Researcher: The binder covers a sheet of the chaperone SicP, from Enterobacteriaceae, along with the acidic loops and stretches of helix around it.

The target sequence is: MYQHERIISEAGKILGLPLDFDEEGQCALQFDENLFVSFQIWKNDTWLLTGLLLDTLPSEPDNAFWKKIMVLNSELAMENAGNLVYSENDNALLLIDTVTDLSNAYAIVAHLENFVNRQESLIQVLQ

The starting binder is: EEEETAEDLVLLELEVPAEEAKGERVKRKVVIVSRQGERFAKKAKKAKKIKKSPAEMAFILRFRRILRRLQRKLRQQ

The two are predicted to dock like this:
Amino acid sequence: MYQHERIISEAGKILGLPLDFDEEGQCALQFDENLFVSFQIWKNDTWLLTGLLLDTLPSEPDNAFWKKIMVLNSELAMENAGNLVYSENDNALLLIDTVTDLSNAYAIVAHLENFVNRQESLIQVLQ
Amino acid sequence: EEEETAEDLVLLELEVPAEEAKGERVKRKVVIVSRQGERFAKKAKKAKKIKKSPAEMAFILRFRRILRRLQRKLRQQ
Repeated sequence: MYQHERIISEAGKILGLPLDFDEEGQCALQFDENLFVSFQIWKNDTWLLTGLLLDTLPSEPDNAFWKKIMVLNSELAMENAGNLVYSENDNALLLIDTVTDLSNAYAIVAHLENFVNRQESLIQVLQ
Repeated sequence: EEEETAEDLVLLELEVPAEEAKGERVKRKVVIVSRQGERFAKKAKKAKKIKKSPAEMAFILRFRRILRRLQRKLRQQ
């Protein structure tokens, strides 16, 4: 538990950011005005990375929309790069990945960089 | 249930290096979203404290609500 705060602070030092988990175990960030990302403590040895892709789905999504989502998920699965997740309660589409190598702050930073780049690409494709 | 509002948040802006593309260094602007009075707001003395429009704040608050709901679902497992 206190290990998580030390680890995210170390990743923050590499990035030049004062990162910390809040009381709910969240660290919310906004990149470039439109890339909303958070680290979330999930398990003792695992953080969740969550990125917003669509804050609301298009009205009455058709079969082609959902096929596109499933194709993108297939590509993510082949790259071991997270999952597209539909949040029904929020009618939102998210990118979710896990961070399991918490012993290496440089690996966490690289993971975040790759995640944000992928999030940005996915947003462009989902337009 | 929490009623988080724009006044509960402090926004801290910095820049970070991003992926170098095609021989150019690329930087991203980063806004750290913090609650008022939290410890890391003190750590970010070099960061620029910023304000956003009401529409932008509503979006940030919505994202934080989505995260809290996701966390509750994960904890129920």

How do they fit together?

Modeller: The binder's second strand pairs with the edge of the target's sheet at A28 and Q30, continuing to D32. Its first strand and first helix meet the target loop around L17, P18 and D20, while its second helix lies across the face of the sheet. All structures and binding outcomes here are computed predictions, not measurements.

Researcher: Take the starting binder as the running best. What does V30S, in the second strand, do?

Modeller: It is predicted to destabilize the complex greatly. The valine nestles against target L17, L29 and F31, and the serine mutant cannot be placed reliably. A small polar side chain probably leaves that hydrophobic patch poorly filled, so valine stays.

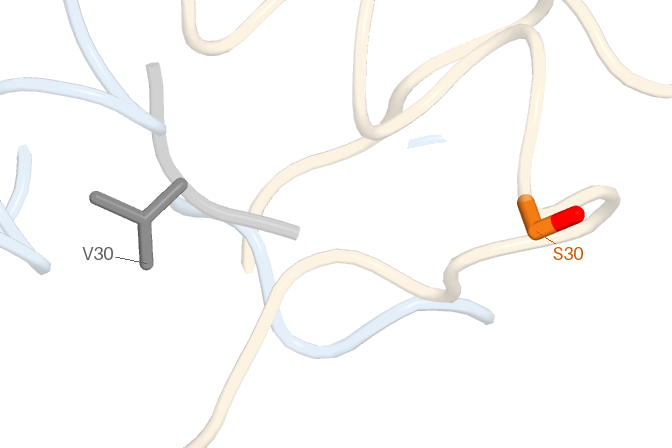
V30S with the old binder overlaid on the new pose, the old side chain gray and the new one orange, with blue reserved for target residues in the close-ups. These views use one predicted model apiece and draw its polar contacts as dashes; only those that persist from model to model count as bonds in the text.

Researcher: How does E38D, in the first helix, fare?

Modeller: Predicted stability is about the same. Neither acid makes a lasting contact with the target, which may be why length matters little here. Binder R28 slips away from target V116 without an evident cost. The running best is unchanged.

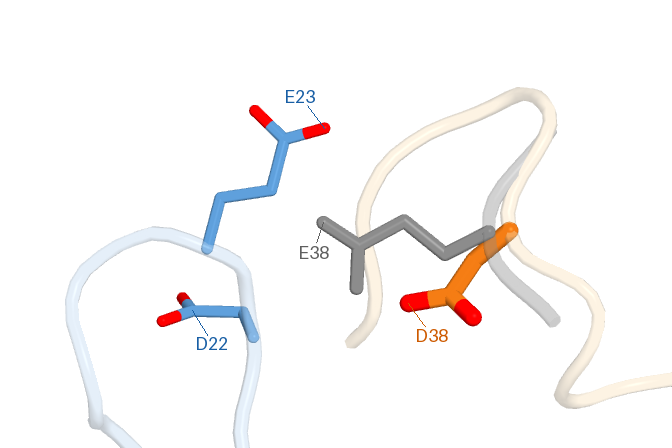
E38D, shown with target D22 and E23.

Researcher: And V33R, in the second strand?

Modeller: A large destabilization of the complex is predicted. The valine rests on target A28 while their backbones hydrogen-bond, but with arginine no dependable arrangement emerges. The long, charged side chain may be hard to accommodate where the strands pair. It is not carried forward.

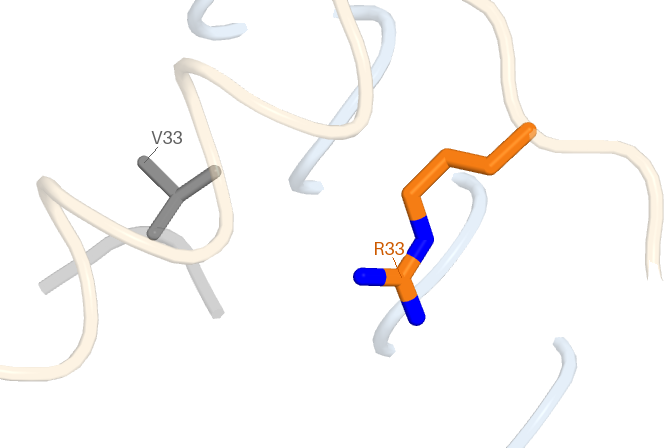
V33R, with the old binder superimposed on the new pose.

Researcher: What about V31N/Q71S, in the second strand and second helix?

Modeller: This mutant is predicted to destabilize the complex severely and is set aside. Binder N31 keeps the valine's backbone pairing with target Q30 and adds a hydrogen bond to it. Binder Q71 hydrogen-bonds to target Q26 and the E24 backbone, whereas serine only grazes target Q26 and Q40. Among other shifts, binder L14 and A44 leave target P18. Serine may be too short, and asparagine generally suits strands less than valine, but their effects cannot be separated.

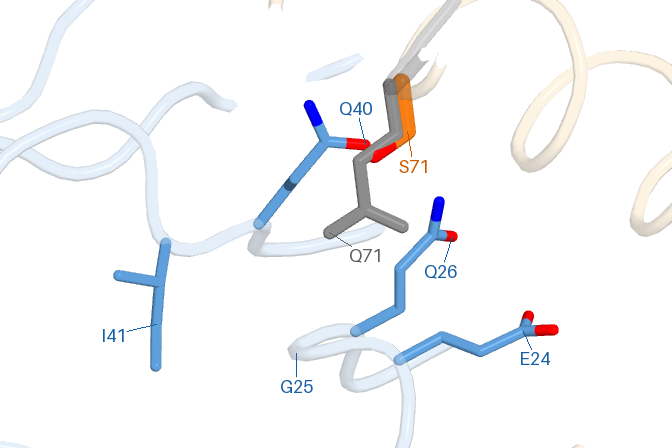
Q71S, shown with target E24, G25, Q26, Q40 and I41.

Researcher: What happens with E19I, in the first strand?

Modeller: The complex is predicted to be about as stable as before. The glutamate only brushes target N117, and isoleucine lies against target E113 instead. A hydrophobic group presumably gains little from that acidic neighbour, and the binder keeps E19.

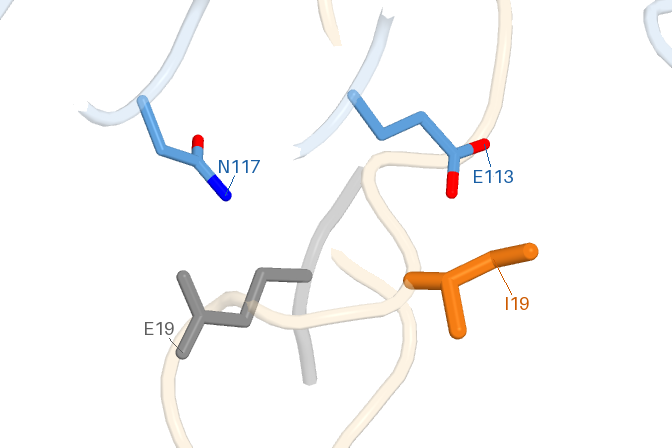
E19I, shown with target E113 and N117.

Researcher: How about V33I/F40L, in the second strand and first helix?

Modeller: The pair is predicted to stabilize the complex, and this mutant becomes the running best. Binder I33 preserves the backbone pairing and packing with target A28 and also reaches target F36. Binder L40 touches target P18 as well as D20, the phenylalanine's partner. Binder F63 loses contact with target S38, but a closer hydrophobic fit plausibly outweighs that. Neither mutation can be credited alone.

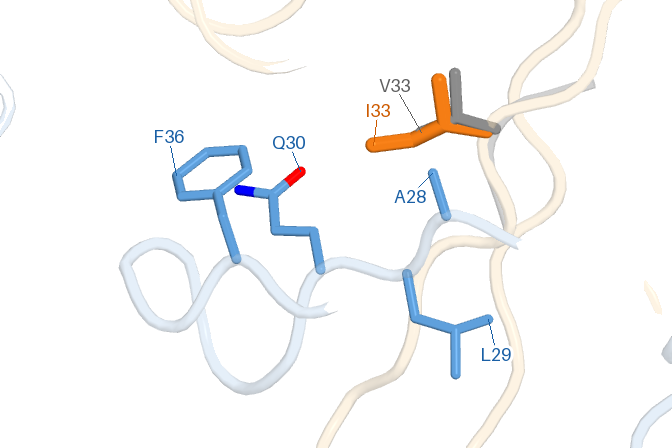
V33I, shown with target A28, L29, Q30 and F36.

Researcher: On that background, what does L40Y/F59I do, with a mutation in each helix?

Modeller: It is predicted to destabilize the complex, so the running best stands. Tyrosine retains the leucine's contacts with target P18 and D20. Binder F59 spans target F36, L52 and D55, while isoleucine reaches only F36. Binder I33 gains packing on target L29 and Q30, but binder R64 loses its salt bridge to target D22, and binder Q71 its bond to the target E24 backbone. A looser hold on that acidic loop could explain the result.

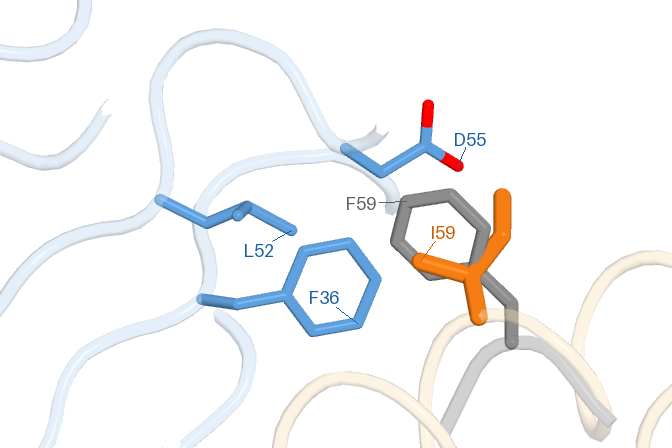
F59I from L40Y/F59I, shown with target F36, L52 and D55.

Researcher: And K29Y, in the second strand?

Modeller: The prediction is that it destabilizes the complex. Backbone pairing with target D32 survives, but a further hydrogen bond to D32 disappears, and neighbouring binder R28 loses target V116 and N117. A flexible, positive side chain probably suits this acidic loop better than an aromatic ring. Lysine is retained.

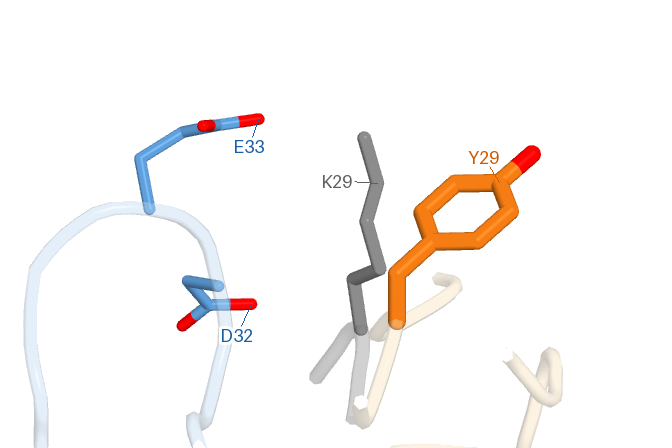
K29Y, shown with target D32 and E33.

Researcher: What comes of L40V/E56P, in the first and second helices?

Modeller: Together they are predicted to destabilize the complex sharply, and neither is kept. Valine gives up the leucine's packing on target P18 and D20. Proline removes a like-charge pairing between binder E56 and target E33, but makes no stable contact itself. Binder A44 also leaves target P18, and binder R28 leaves target V116 and N117. Valine's shorter reach, proline's tendency to disturb helices, or both could be responsible.

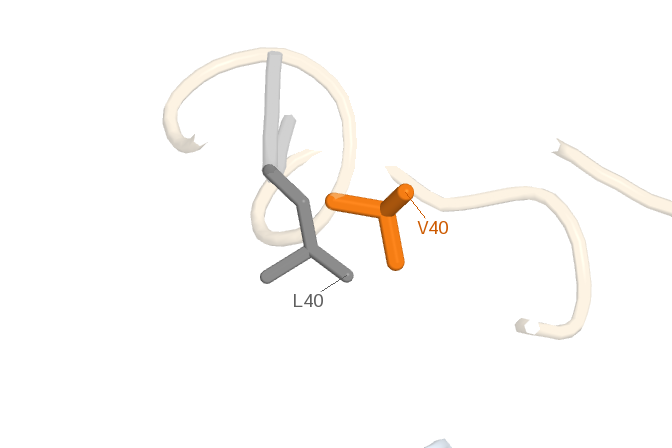
L40V, with the old binder laid over the new pose.

Researcher: What about Q36K/I66V, in a loop and the second helix?

Modeller: That combination is predicted to destabilize the complex. Binder Q36 only skims target D20 and E23, and lysine finds no regular partner. Valine still meets target D90 and L94, as isoleucine does, so the local contacts explain little. Farther off, binder R28 and K29 lose some interactions, perhaps outweighing a new salt bridge from binder R62 to target D55. Both mutations are dropped.

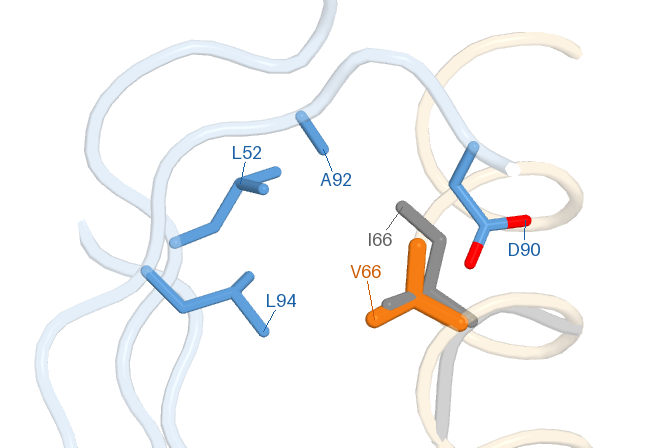
I66V, shown with target L52, D90, A92 and L94.

Researcher: How does R28M/L74Y fare, in the second strand and near the end of the second helix?

Modeller: The complex is predicted to be strongly destabilized. In the running best, R28 forms salt bridges with target D32 and E120, hydrogen-bonds to N117 and lies against F31 and V116. Binder L74 sits on target W42 and L48. The mutant has no trustworthy placement and is discarded. Methionine cannot supply those salt bridges, and tyrosine may crowd its site, so either could contribute.

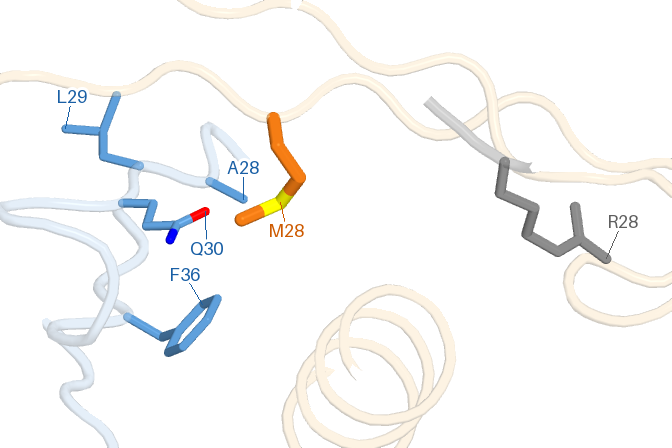
R28M with the old binder overlaid on the new pose, shown with target A28, L29, Q30 and F36.

Researcher: And L14K/L74V, in the first strand and second helix?

Modeller: Destabilization is predicted for this complex. Lysine keeps the leucine's contact with target L17 but loses P18, while valine keeps target W42 but loses L48. New salt bridges join binder R39 and R62 to target E5 and D55 respectively, though binder E38 now approaches the like-charged target E23. Thinner hydrophobic packing at either site is a plausible cause. Both leucines stay.

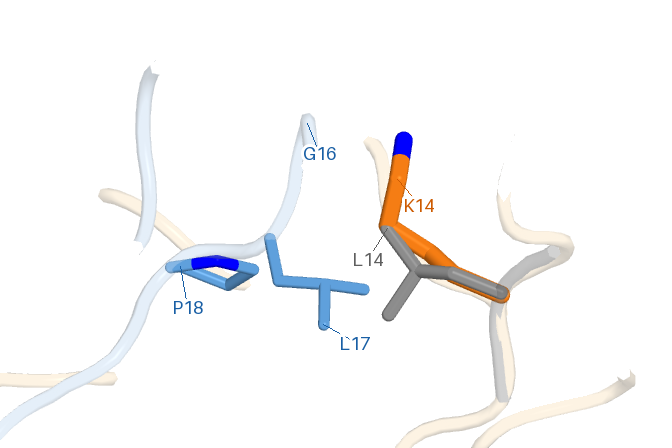
L14K, shown with target G16, L17 and P18.

Researcher: What does L70M do in the second helix?

Modeller: It leaves predicted stability essentially unchanged. Methionine covers target T50 and I96 just as leucine does, and binder F63 regains target S38. The site seems to accept either of these similarly sized hydrophobic residues. The running best keeps leucine.

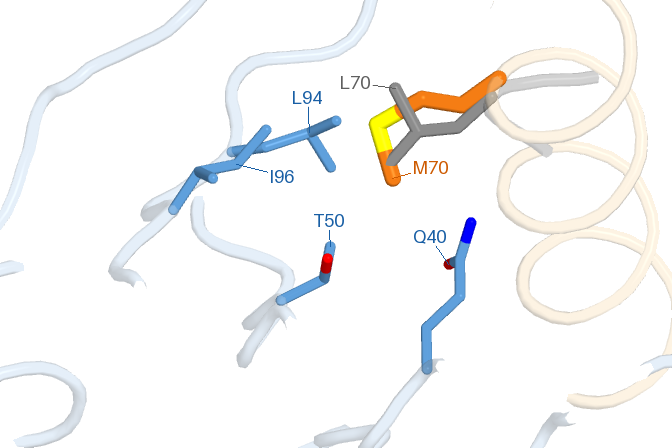
L70M, shown with target Q40, T50, L94 and I96.

Researcher: What about F59I by itself?

Modeller: It is predicted neither to stabilize nor to destabilize the complex appreciably, and is not adopted. Isoleucine again holds target F36 while losing L52 and D55. New contacts may compensate, including binder R62 against target D55 and binder F63 against target S38. This suggests that the cost of L40Y/F59I comes from the tyrosine, alone or in combination with isoleucine.

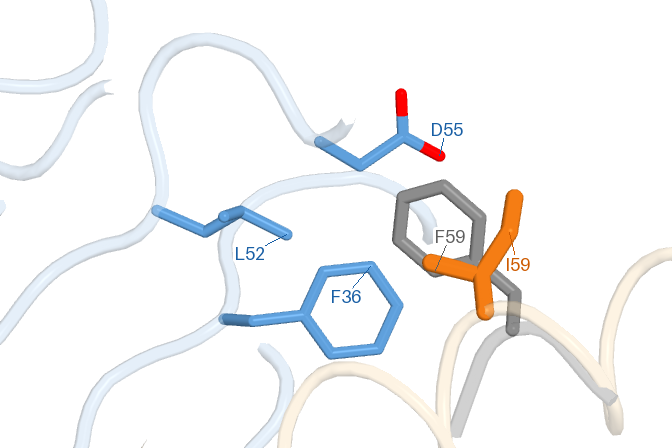
F59I, shown with target F36, L52 and D55.

Researcher: And R28E, in the second strand?

Modeller: Reversing that charge is predicted to destabilize the complex greatly. The mutant has no reliable bound arrangement, but in the arginine's place a glutamate would face target D32 and E120, probably turning attraction into repulsion. That fits the outcome of R28M/L74Y, which also removes the positive charge. Arginine stays.

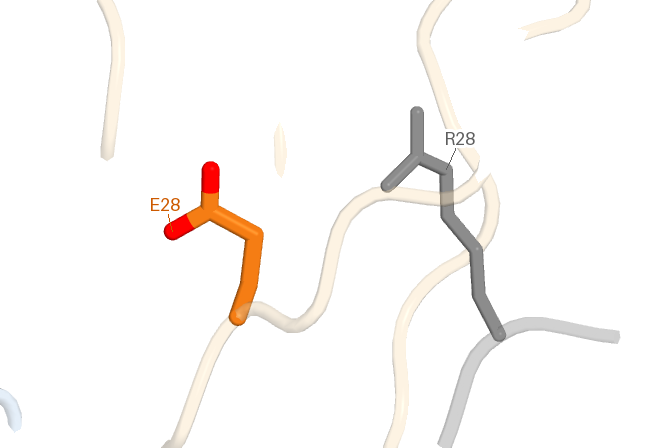
R28E, with the old binder superimposed on the new pose.

Researcher: What happens with A18M, in the first strand?

Modeller: This mutation is predicted to stabilize the complex and joins the running best. Alanine has no persistent target contact, whereas methionine reaches target F31 and E113. Binder E19 also gains a backbone hydrogen bond with target N117. The longer, flexible side chain probably fills unused space between the target's strand and helix.

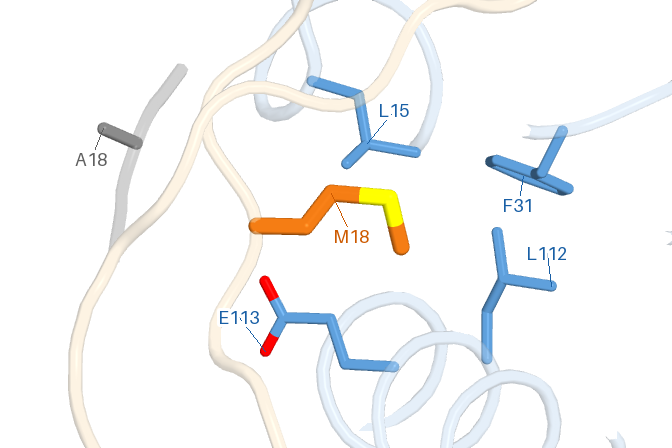
A18M with the old binder overlaid on the new pose, shown with target L15, F31, L112 and E113.

Researcher: Which variant ranks highest overall?

Modeller: The one carrying A18M/V33I/F40L. Its modelled interface is confident, and its complex is predicted to be far more stable than the starting one.

Its sequence is: EEEETAEDLVLLELEVPMEEAKGERVKRKVVIISRQGERLAKKAKKAKKIKKSPAEMAFILRFRRILRRLQRKLRQQ

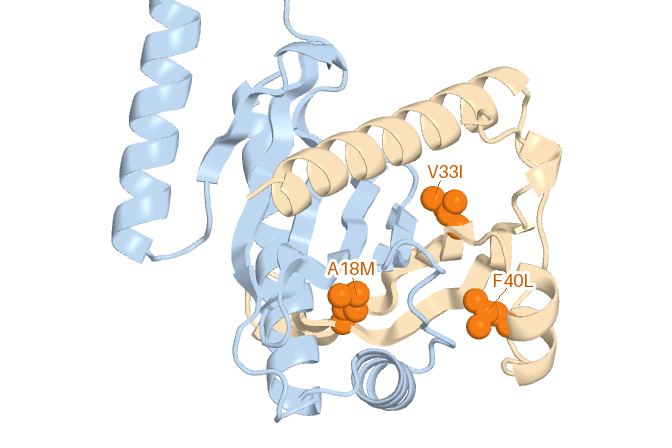
The whole final complex, with the target pale blue, the binder pale orange and the side chains that differ from the start as orange spheres.

Researcher: What does this target want from a binder?

Modeller: The predictions favor a binder strand, from position 29 to 33, paired with the target's sheet edge. Binder R28 supplies positive charge to target D32 and E120, and hydrophobic V30 and I32 cover the patch around target L17. They also favor methionine at binder position 18 reaching target F31 and, as a pair, I33 and L40 reaching target F36 and P18.

Across the sheet, the favored helix presents hydrophobic side chains at binder positions 59, 63, 66, 67, 70 and 74, with some latitude at 59 and 70. Binder R64, R69 and Q71 engage the acidic rim.

The clearest things to avoid are an acid at binder position 28, a small polar residue at 30, a long charged one at 33 and tyrosine at 29. Paired mutations also suggest, less certainly, keeping the leucines at 14, 40 and 74, preserving the reach of Q71 and leaving proline out of the second helix.